A binder at this site has to satisfy three kinds of chemistry close together: the backbone of a β-strand, a nonpolar patch on the neighbouring helices, and scattered charged side chains. The target is a response regulator from Salinarimonas soli, and the binder is a nanobody. All structures and binding outcomes here are computed, not measured.

Target sequence: MTVTVLFVEDDPDLRDVIAYELDLAGFKVLTAGTGEEALEILRERPGAVDWLFTDIRLPGLIDGWRVADEFRFTYPLRPVIFATGAAQERSRDMIESLFMRKPYRASEIVSAFHVLREGWFSCGDDVEALRHIKQRPLGPKLSWAPPGEEPAVAGWKA

Starting nanobody: QVQLQESGGGSVQAGGSLRLSCVASGSTSGIVDMDWYRQAPGKQRELVAGISRDGSTTYGDFVKGRFTISRDNAKNTVYLQMDSLKPEDTAVYYCAALEELIPGLSLGYWGHGTQVTVSS

The predicted pose of the binder on its target:
């Protein structure tokens, strides 16, 4: 199954490079340069986005937290990954969240996304699956939830 | 898998000092950043101070040299020394941590918070 990522990044050069590398790695990538554009995509293409990958700080009135709120409200089991440059950006929510710390290289994002994809289709519990990766040279299978399926055990999902 | 527990909060008169502690337990080897945030009633949560694994520190603008963050790696503990306290410093103080799970990808954790009250 091809994972569709909504990638929200205001720097057009970085947006193009990362989208290209993720596409080469087998992901479908939809891009947005603003939070407003990202919300429009989510509304126009219901169910099409599997993962949200967004900068926290975005131009305009809609930040990455607000995009994530909209995404999680509809799809509480789908992964959200925030790109963050500063600790203050992380202050809004007091829940466990996934962060890509800036500056990052495209290779780091591609590697992380491969690991998340393997886990997402395998176990449906992304935090535990990510912890298993740290314990293995080859990394375990990872998943939030397979498309159309929820984990049988209530846990840390939304 | 990381648990954070704050301590050291309490009541103090303006001009006084407090030392907050945050102990990390569980699978702590991957922790790369530990931070203190605060939230006063009706206000947004704001960064007070942060310290990375390499010892680099960051402070919120309002700190103005009054607070010092430090860490004890042997105890998996981060401290916030708060001096010259003002009534405006009254807030719940939260410890937060980032655990790097694989290069570039981190998971954030939060403590439960500790109340600091500064009376005039």
């Amino acid at each position: 199954m091809t994972v569709t990522v909504l990638f929200v990044e205001d720097d057009p050069d970085l947006r193009d490079v990362i989208a290209y590398e993720l596409d080469l790695a087998g992901f479908k990538v939809l891009t947005a340069g603003t939070g407003e554009e990202a919300l429009e995509i989510l509304r126009e293409r219901p169910g099409a986005v599997d993962w949200l990958f967004t900068d926290i700080r975005l131009p305009g009135l809609i930040d990455g937290w607000r995009v994530a709120d909209e995404f999680r409200f509809t799809y509480p089991l789908r992964p959200v990954i925030f790109a963050t440059g500063a600790a203050q950006e992380r202050s809004r929510d007091m829940i466990e969240s996934l962060f890509m710390r800036k500056p990052y290289r495209a290779s780091e994002i591609v590697s992380a996304f491969h690991v998340l994809r393997e886990g997402w289709f395998s176990c449906g519990d992304d935090v535990e699956a990510l912890r298993h990766i740290k314990q293995r040279p080859l990394g375990p299978k990872l998943s939030w939830a397979p498309p159309g399926e929820e984990p049988a055990v209530a846990g840390w999902k939304a | 898998q990381v648990q954070l527990q704050e301590s050291g909060g309490g009541s103090v008169q303006a001009g006084g000092s407090l030392r907050l502690s945050c102990v990390a337990s569980g699978s702590t080897s991957g922790i790369v950043d530990m931070d203190w945030y605060r939230q006063a009633p009706g206000k947004q949560r704001e960064l007070v101070a942060g310290i990375s694994r390499d010892g680099s520190t960051t402070y919120g603008d309002f700190v103005k040299g009054r607070f010092t963050i430090s860490r004890d790696n042997a105890k998996n503990t981060v401290y916030l020394q708060m001096d010259s306290l003002k009534p405006e410093d009254t807030a719940v103080y939260y410890c937060a941590a980032l655990e790097e799970l694989i290069p570039g990808l981190s998971l954030g954790y939060w403590g439960h918070g500790t109340q600091v009250t500064v009376s005039s």

Residues are numbered sequentially along each chain, without an antibody numbering scheme. In the starting model, the nanobody's CDR3 runs along the target strand from Ser97 to Arg101, while its CDR1 aspartates meet target arginines. Each candidate is built on the baseline, the best design so far, and compared with it.

## S106V

The predicted effect of S106V, in CDR3, is positive. Serine offers only a backbone hydrogen bond to target Phe99. Valine keeps that bond and packs against target Phe99 and Arg101, although a few contacts elsewhere disappear. Its branched, nonpolar side chain probably suits both the strand and the aromatic neighbour. This candidate becomes the baseline.

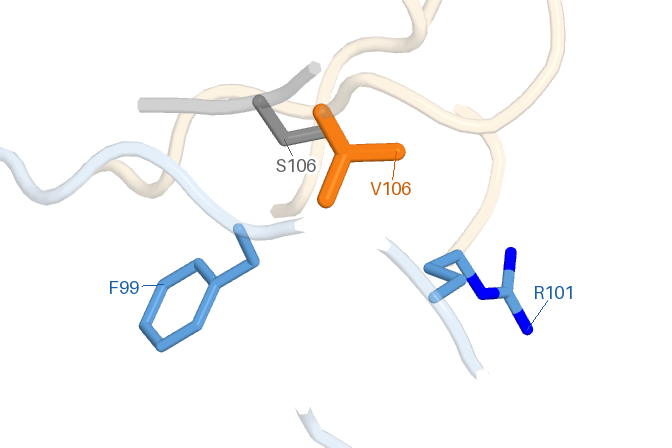
S106V beside target Phe99 and Arg101, with the old side chain gray, the new one orange and target residues blue. Only one of the repeated predictions is pictured each time, with dashes for its possible hydrogen bonds; the description keeps to bonds found in a majority of the models.

## D35Y

D35Y, in CDR1, is predicted to be harmful. Aspartate forms a salt bridge with target Arg90. Tyrosine hydrogen-bonds to that arginine and rests on target Ala87, and the pose shifts. A neutral hydrogen bond seems a poor substitute for the charge pair, and Asp35 stays.

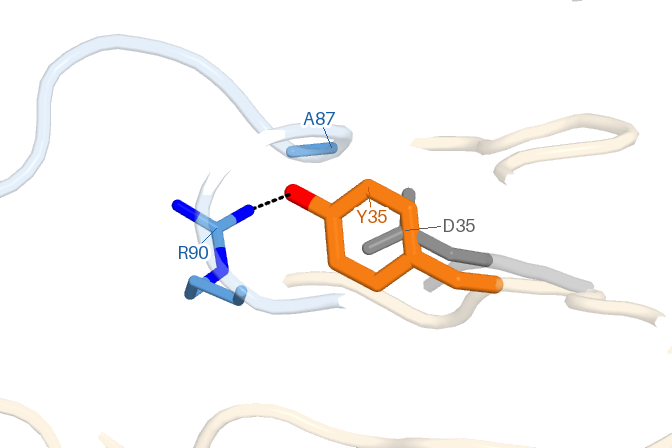
D35Y with target Ala87 and Arg90.

## D35L/L105E

Together, D35L/L105E have a strongly negative predicted effect, and no reliable complex emerges. One swap removes the charge facing target Arg90. The other puts a carboxylate where CDR3 leucine sits against target Leu98, Met100, Ala112 and Leu116. Either could be responsible, and neither is kept.

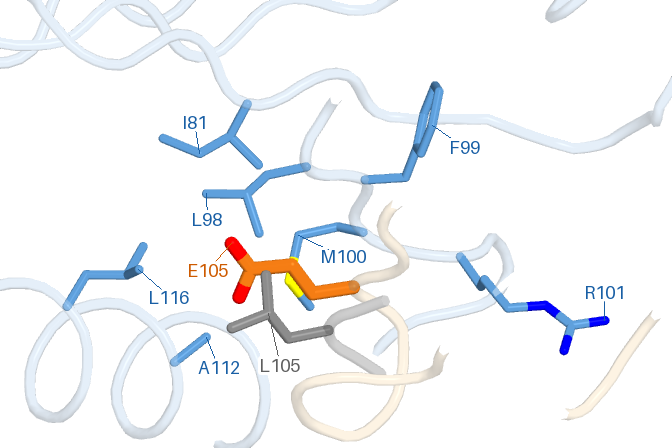
L105E overlaid on the baseline pose, near target Leu98, Met100, Ala112 and Leu116.

## L101Y/I102D

The CDR3 pair L101Y/I102D is predicted to be very harmful, leaving the binding mode uncertain. The binder's Leu101 only grazes target Leu98, but its Ile102 lies on target Ser111, Ala112 and Val115. Placing a charge on that largely nonpolar helix face is a plausible cause, though the tyrosine may contribute. The baseline stands.

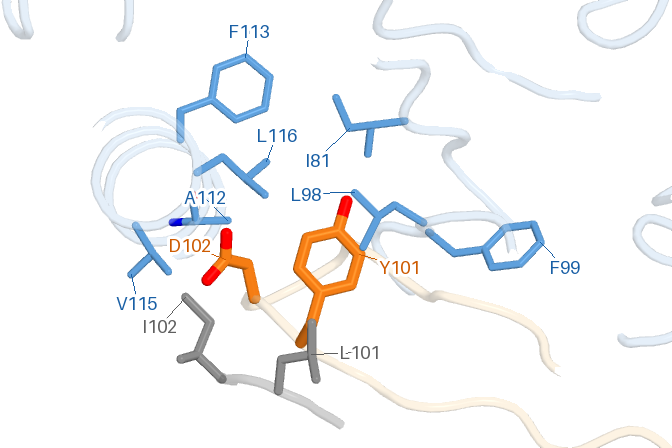
L101Y/I102D overlaid on the baseline pose, near target Leu98, Ala112 and Val115.

## G108S

G108S, in CDR3, is predicted to be helpful. Glycine makes just a backbone hydrogen bond with target Ser97. In a shifted pose, serine retains it, adds hydrogen bonds to target Asp93 and the backbone of Ile95 and Ser97, and touches Phe99. A small hydroxyl appears well matched to this polar spot where loop meets strand. Ser108 joins the baseline.

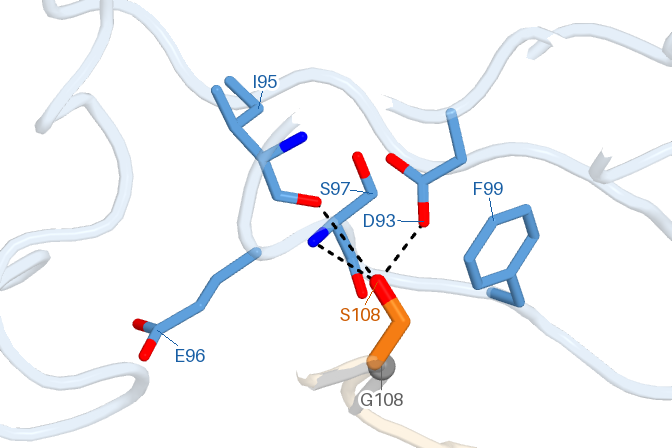
G108S with target Asp93, Ile95, Ser97 and Phe99.

## L105R

For L105R, the predicted effect is strongly negative. Leucine nestles among target Leu98, Met100, Ala112 and Leu116, whereas arginine yields no dependable pose. This swap stands alone, so it suggests that the nonpolar patch cannot accommodate a long, charged side chain. Leu105 remains.

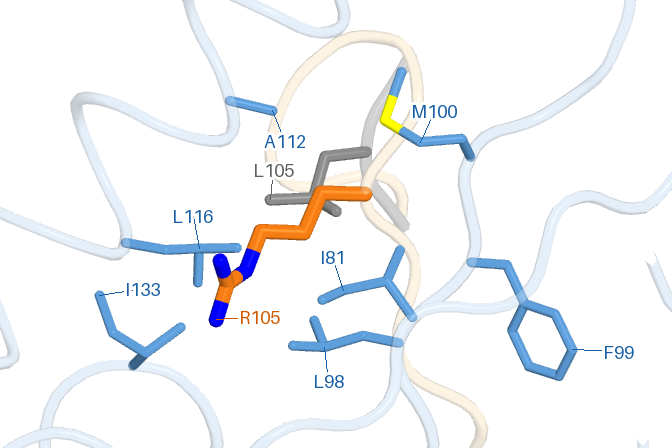
L105R overlaid on the baseline pose, near target Leu98, Met100, Ala112 and Leu116.

## V106T

V106T has a negative predicted effect. Threonine keeps the backbone pairing with target Phe99 and adds another hydrogen bond to that backbone, but the pose moves and valine's packing on target Phe99 and Arg101 is lost. Since the two side chains are similar in shape, nonpolar contact probably explains valine's advantage over both threonine and serine. Valine is retained.

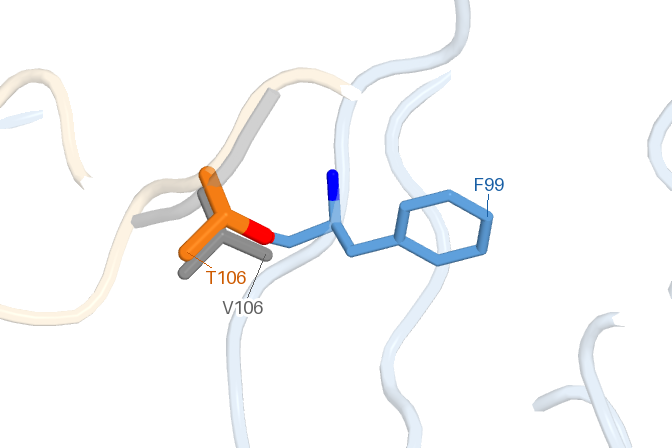
V106T with target Phe99, the old binder overlaid on the new pose.

## S108G/Y109R

S108G/Y109R is predicted to be very harmful and is dropped. The pose shifts, and glycine only brushes target Ile95 and Ser97, giving up serine's hydrogen bonds. Next door in CDR3, tyrosine had leaned on target Glu96, while arginine hardly reaches target Ile95. The earlier glycine comparison suggests that losing serine costs something, but arginine's share is unknown.

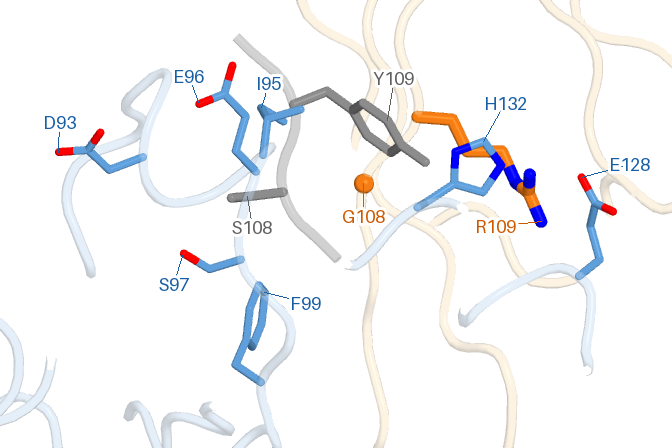
S108G/Y109R with target Asp93, Ile95, Glu96 and Ser97.

## D33Y

Back in CDR1, D33Y has a strongly negative predicted effect. The salt bridge to target Arg101 gives way to simple packing against it. As the binder shifts, its Ser108 also loses hydrogen bonds to target Asp93 and Ile95, and new framework contacts do not compensate. The charge pair may help hold the whole interface in position, and Asp33 stays.

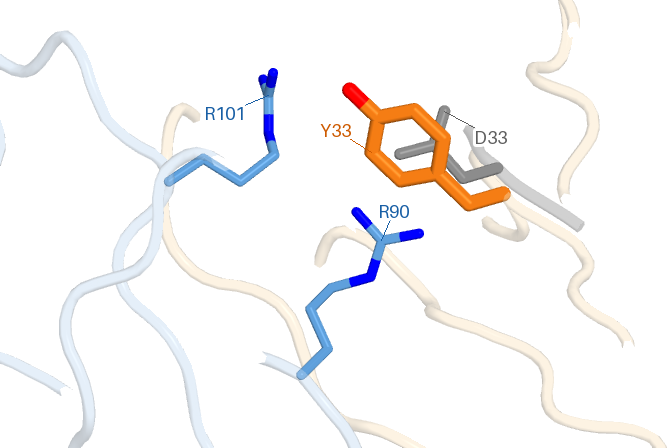
D33Y with target Arg90 and Arg101.

## G104T/S108L

The two CDR3 swaps G104T/S108L are predicted to be very harmful. In an altered pose, threonine preserves glycine's backbone bond to target Arg101 and gains contact with target Tyr104 and Glu108. Leucine still pairs with target Ser97 and touches Phe99, but lacks serine's additional hydrogen bonds. That loss may matter, although the swaps cannot be separated. Both are discarded.

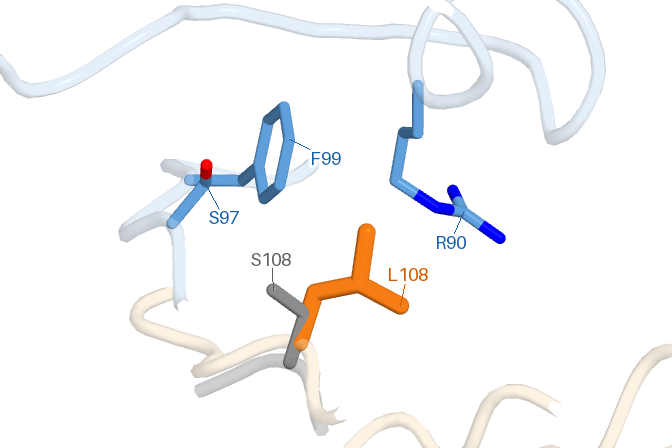
S108L with target Arg90, Ser97 and Phe99, the old binder overlaid on the new pose.

## G104F/L105E

With G104F/L105E, the predicted effect is strongly negative, and the binder finds no convincing placement. A bulky ring replaces the glycine paired with target Arg101, and a charge replaces leucine on the nonpolar patch. Every candidate charged at binder position 105 has fared badly, which points to glutamate without clearing phenylalanine. The baseline is unchanged.

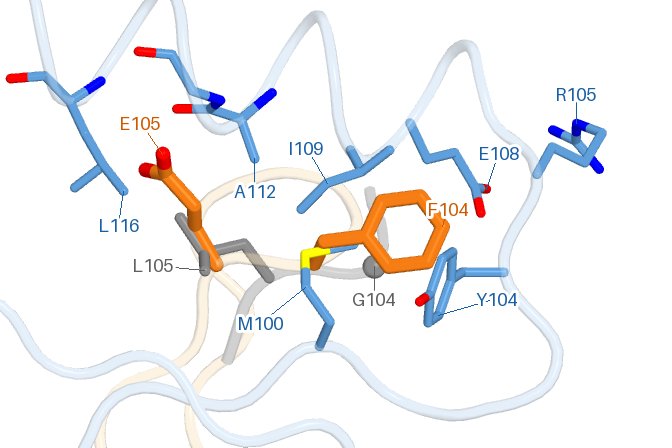
G104F/L105E overlaid on the baseline pose, near target Met100, Tyr104, Ala112 and Leu116.

## S108E

On its own, S108E is predicted to be very harmful. Glutamate gains a salt bridge with target Arg90 and keeps the backbone pairing with Ser97, but loses serine's bonds to target Asp93 and Ile95. The pose shifts, and framework Trp110 also loses its hydrogen bond to target Asp93. The new charge pair apparently cannot replace the compact hydroxyl network, so serine stays.

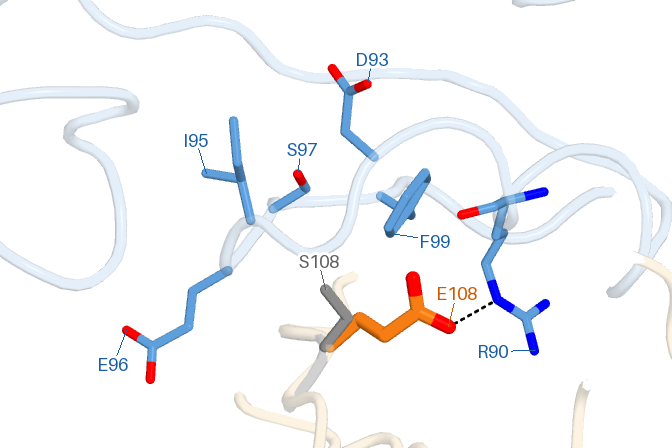
S108E with target Arg90, Asp93, Ile95 and Ser97.

## L107W

The predicted effect of L107W, in CDR3, is negative. Leucine lies against target Glu96, Ser97 and Leu98. Tryptophan keeps all three, hydrogen-bonds to Glu96 and reaches target Leu130, with a change of pose. These contacts do not explain the decline, and leucine is kept.

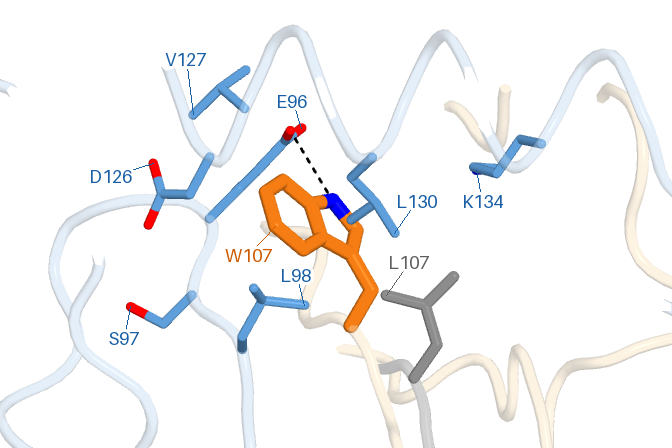
L107W with target Glu96, Ser97, Leu98 and Leu130.

## E100W

E100W, also in CDR3, is predicted to be harmful. Glutamate has no persistent target contact, while tryptophan touches target Ala145, outside the main site, and the pose shifts. No lost contact accounts for the result. Glu100 remains.

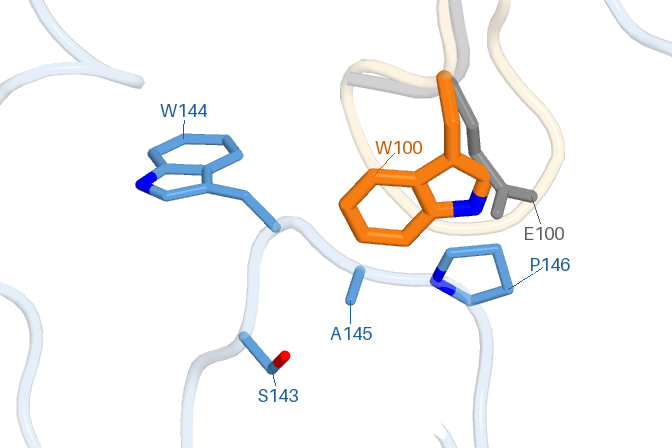
E100W with target Trp144, Ala145 and Pro146, the old binder overlaid on the new pose.

## S52A/I102L

For S52A/I102L, the predicted effect is positive. Position 52, in CDR2, has no lasting target contact as either serine or alanine. In CDR3, leucine covers target Ala112 and Val115 just as isoleucine does, though the pose shifts. A subtly better fit is possible, but the contacts do not reveal which swap helps or why. Both enter the baseline.

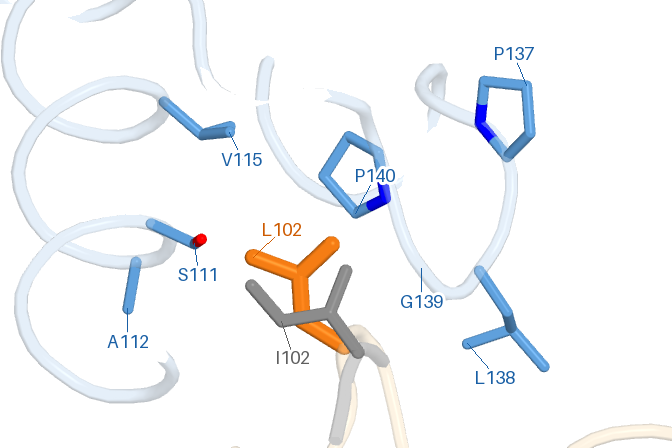
I102L with target Ser111, Ala112 and Val115.

## L98R

L98R, in CDR3, is predicted to be very harmful. The binder's leucine packs against target Arg90, whereas arginine scarcely touches it and the pose changes. Repulsion between like charges is a likely reason, and leucine stays.

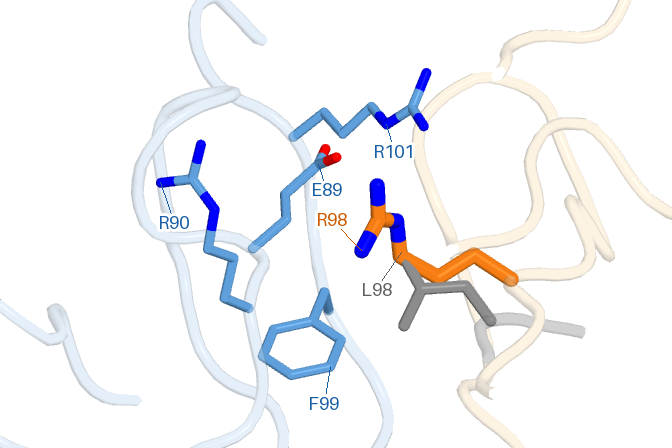
L98R with target Arg90, Phe99 and Arg101.

## What the target wants

The best design carries S52A/I102L/S106V/G108S. Its modelled interface is confident, and its predicted binding is far better than the starting nanobody's.

Final nanobody: QVQLQESGGGSVQAGGSLRLSCVASGSTSGIVDMDWYRQAPGKQRELVAGIARDGSTTYGDFVKGRFTISRDNAKNTVYLQMDSLKPEDTAVYYCAALEELLPGLVLSYWGHGTQVTVSS

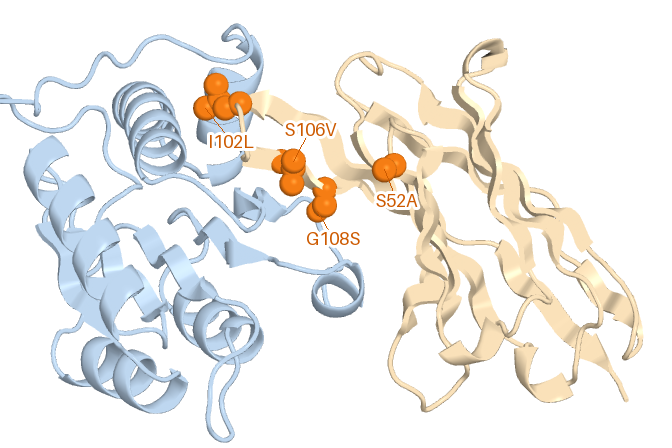
The final complex, with the target pale blue, the binder pale orange and side chains that differ from the start as orange spheres.

The predictions favor a CDR3 whose Gly104, Val106 and Ser108 pair through their backbones with target Arg101, Phe99 and Ser97. Binder position 106 prefers a branched nonpolar side chain, and position 108 a small hydroxyl that reaches target Asp93 and the nearby backbone. Leucines at binder positions 102 and 105 cover the nonpolar patch formed by target Leu98, Met100, Ala112 and Val115.

The binder's Asp33 and Asp35 are best left acidic, opposite target Arg101 and Arg90. Its Glu99 pairs with target Lys134, and framework Tyr37, Arg45, Leu47 and Trp110 contact the target between Ala87 and Asp93, though these positions are untested.

The predictions disfavor charge on the nonpolar patch, positive charge beside target Arg90, and tryptophan at binder position 100 or 107. They also caution against trading an established salt bridge or hydrogen-bond network for new contacts.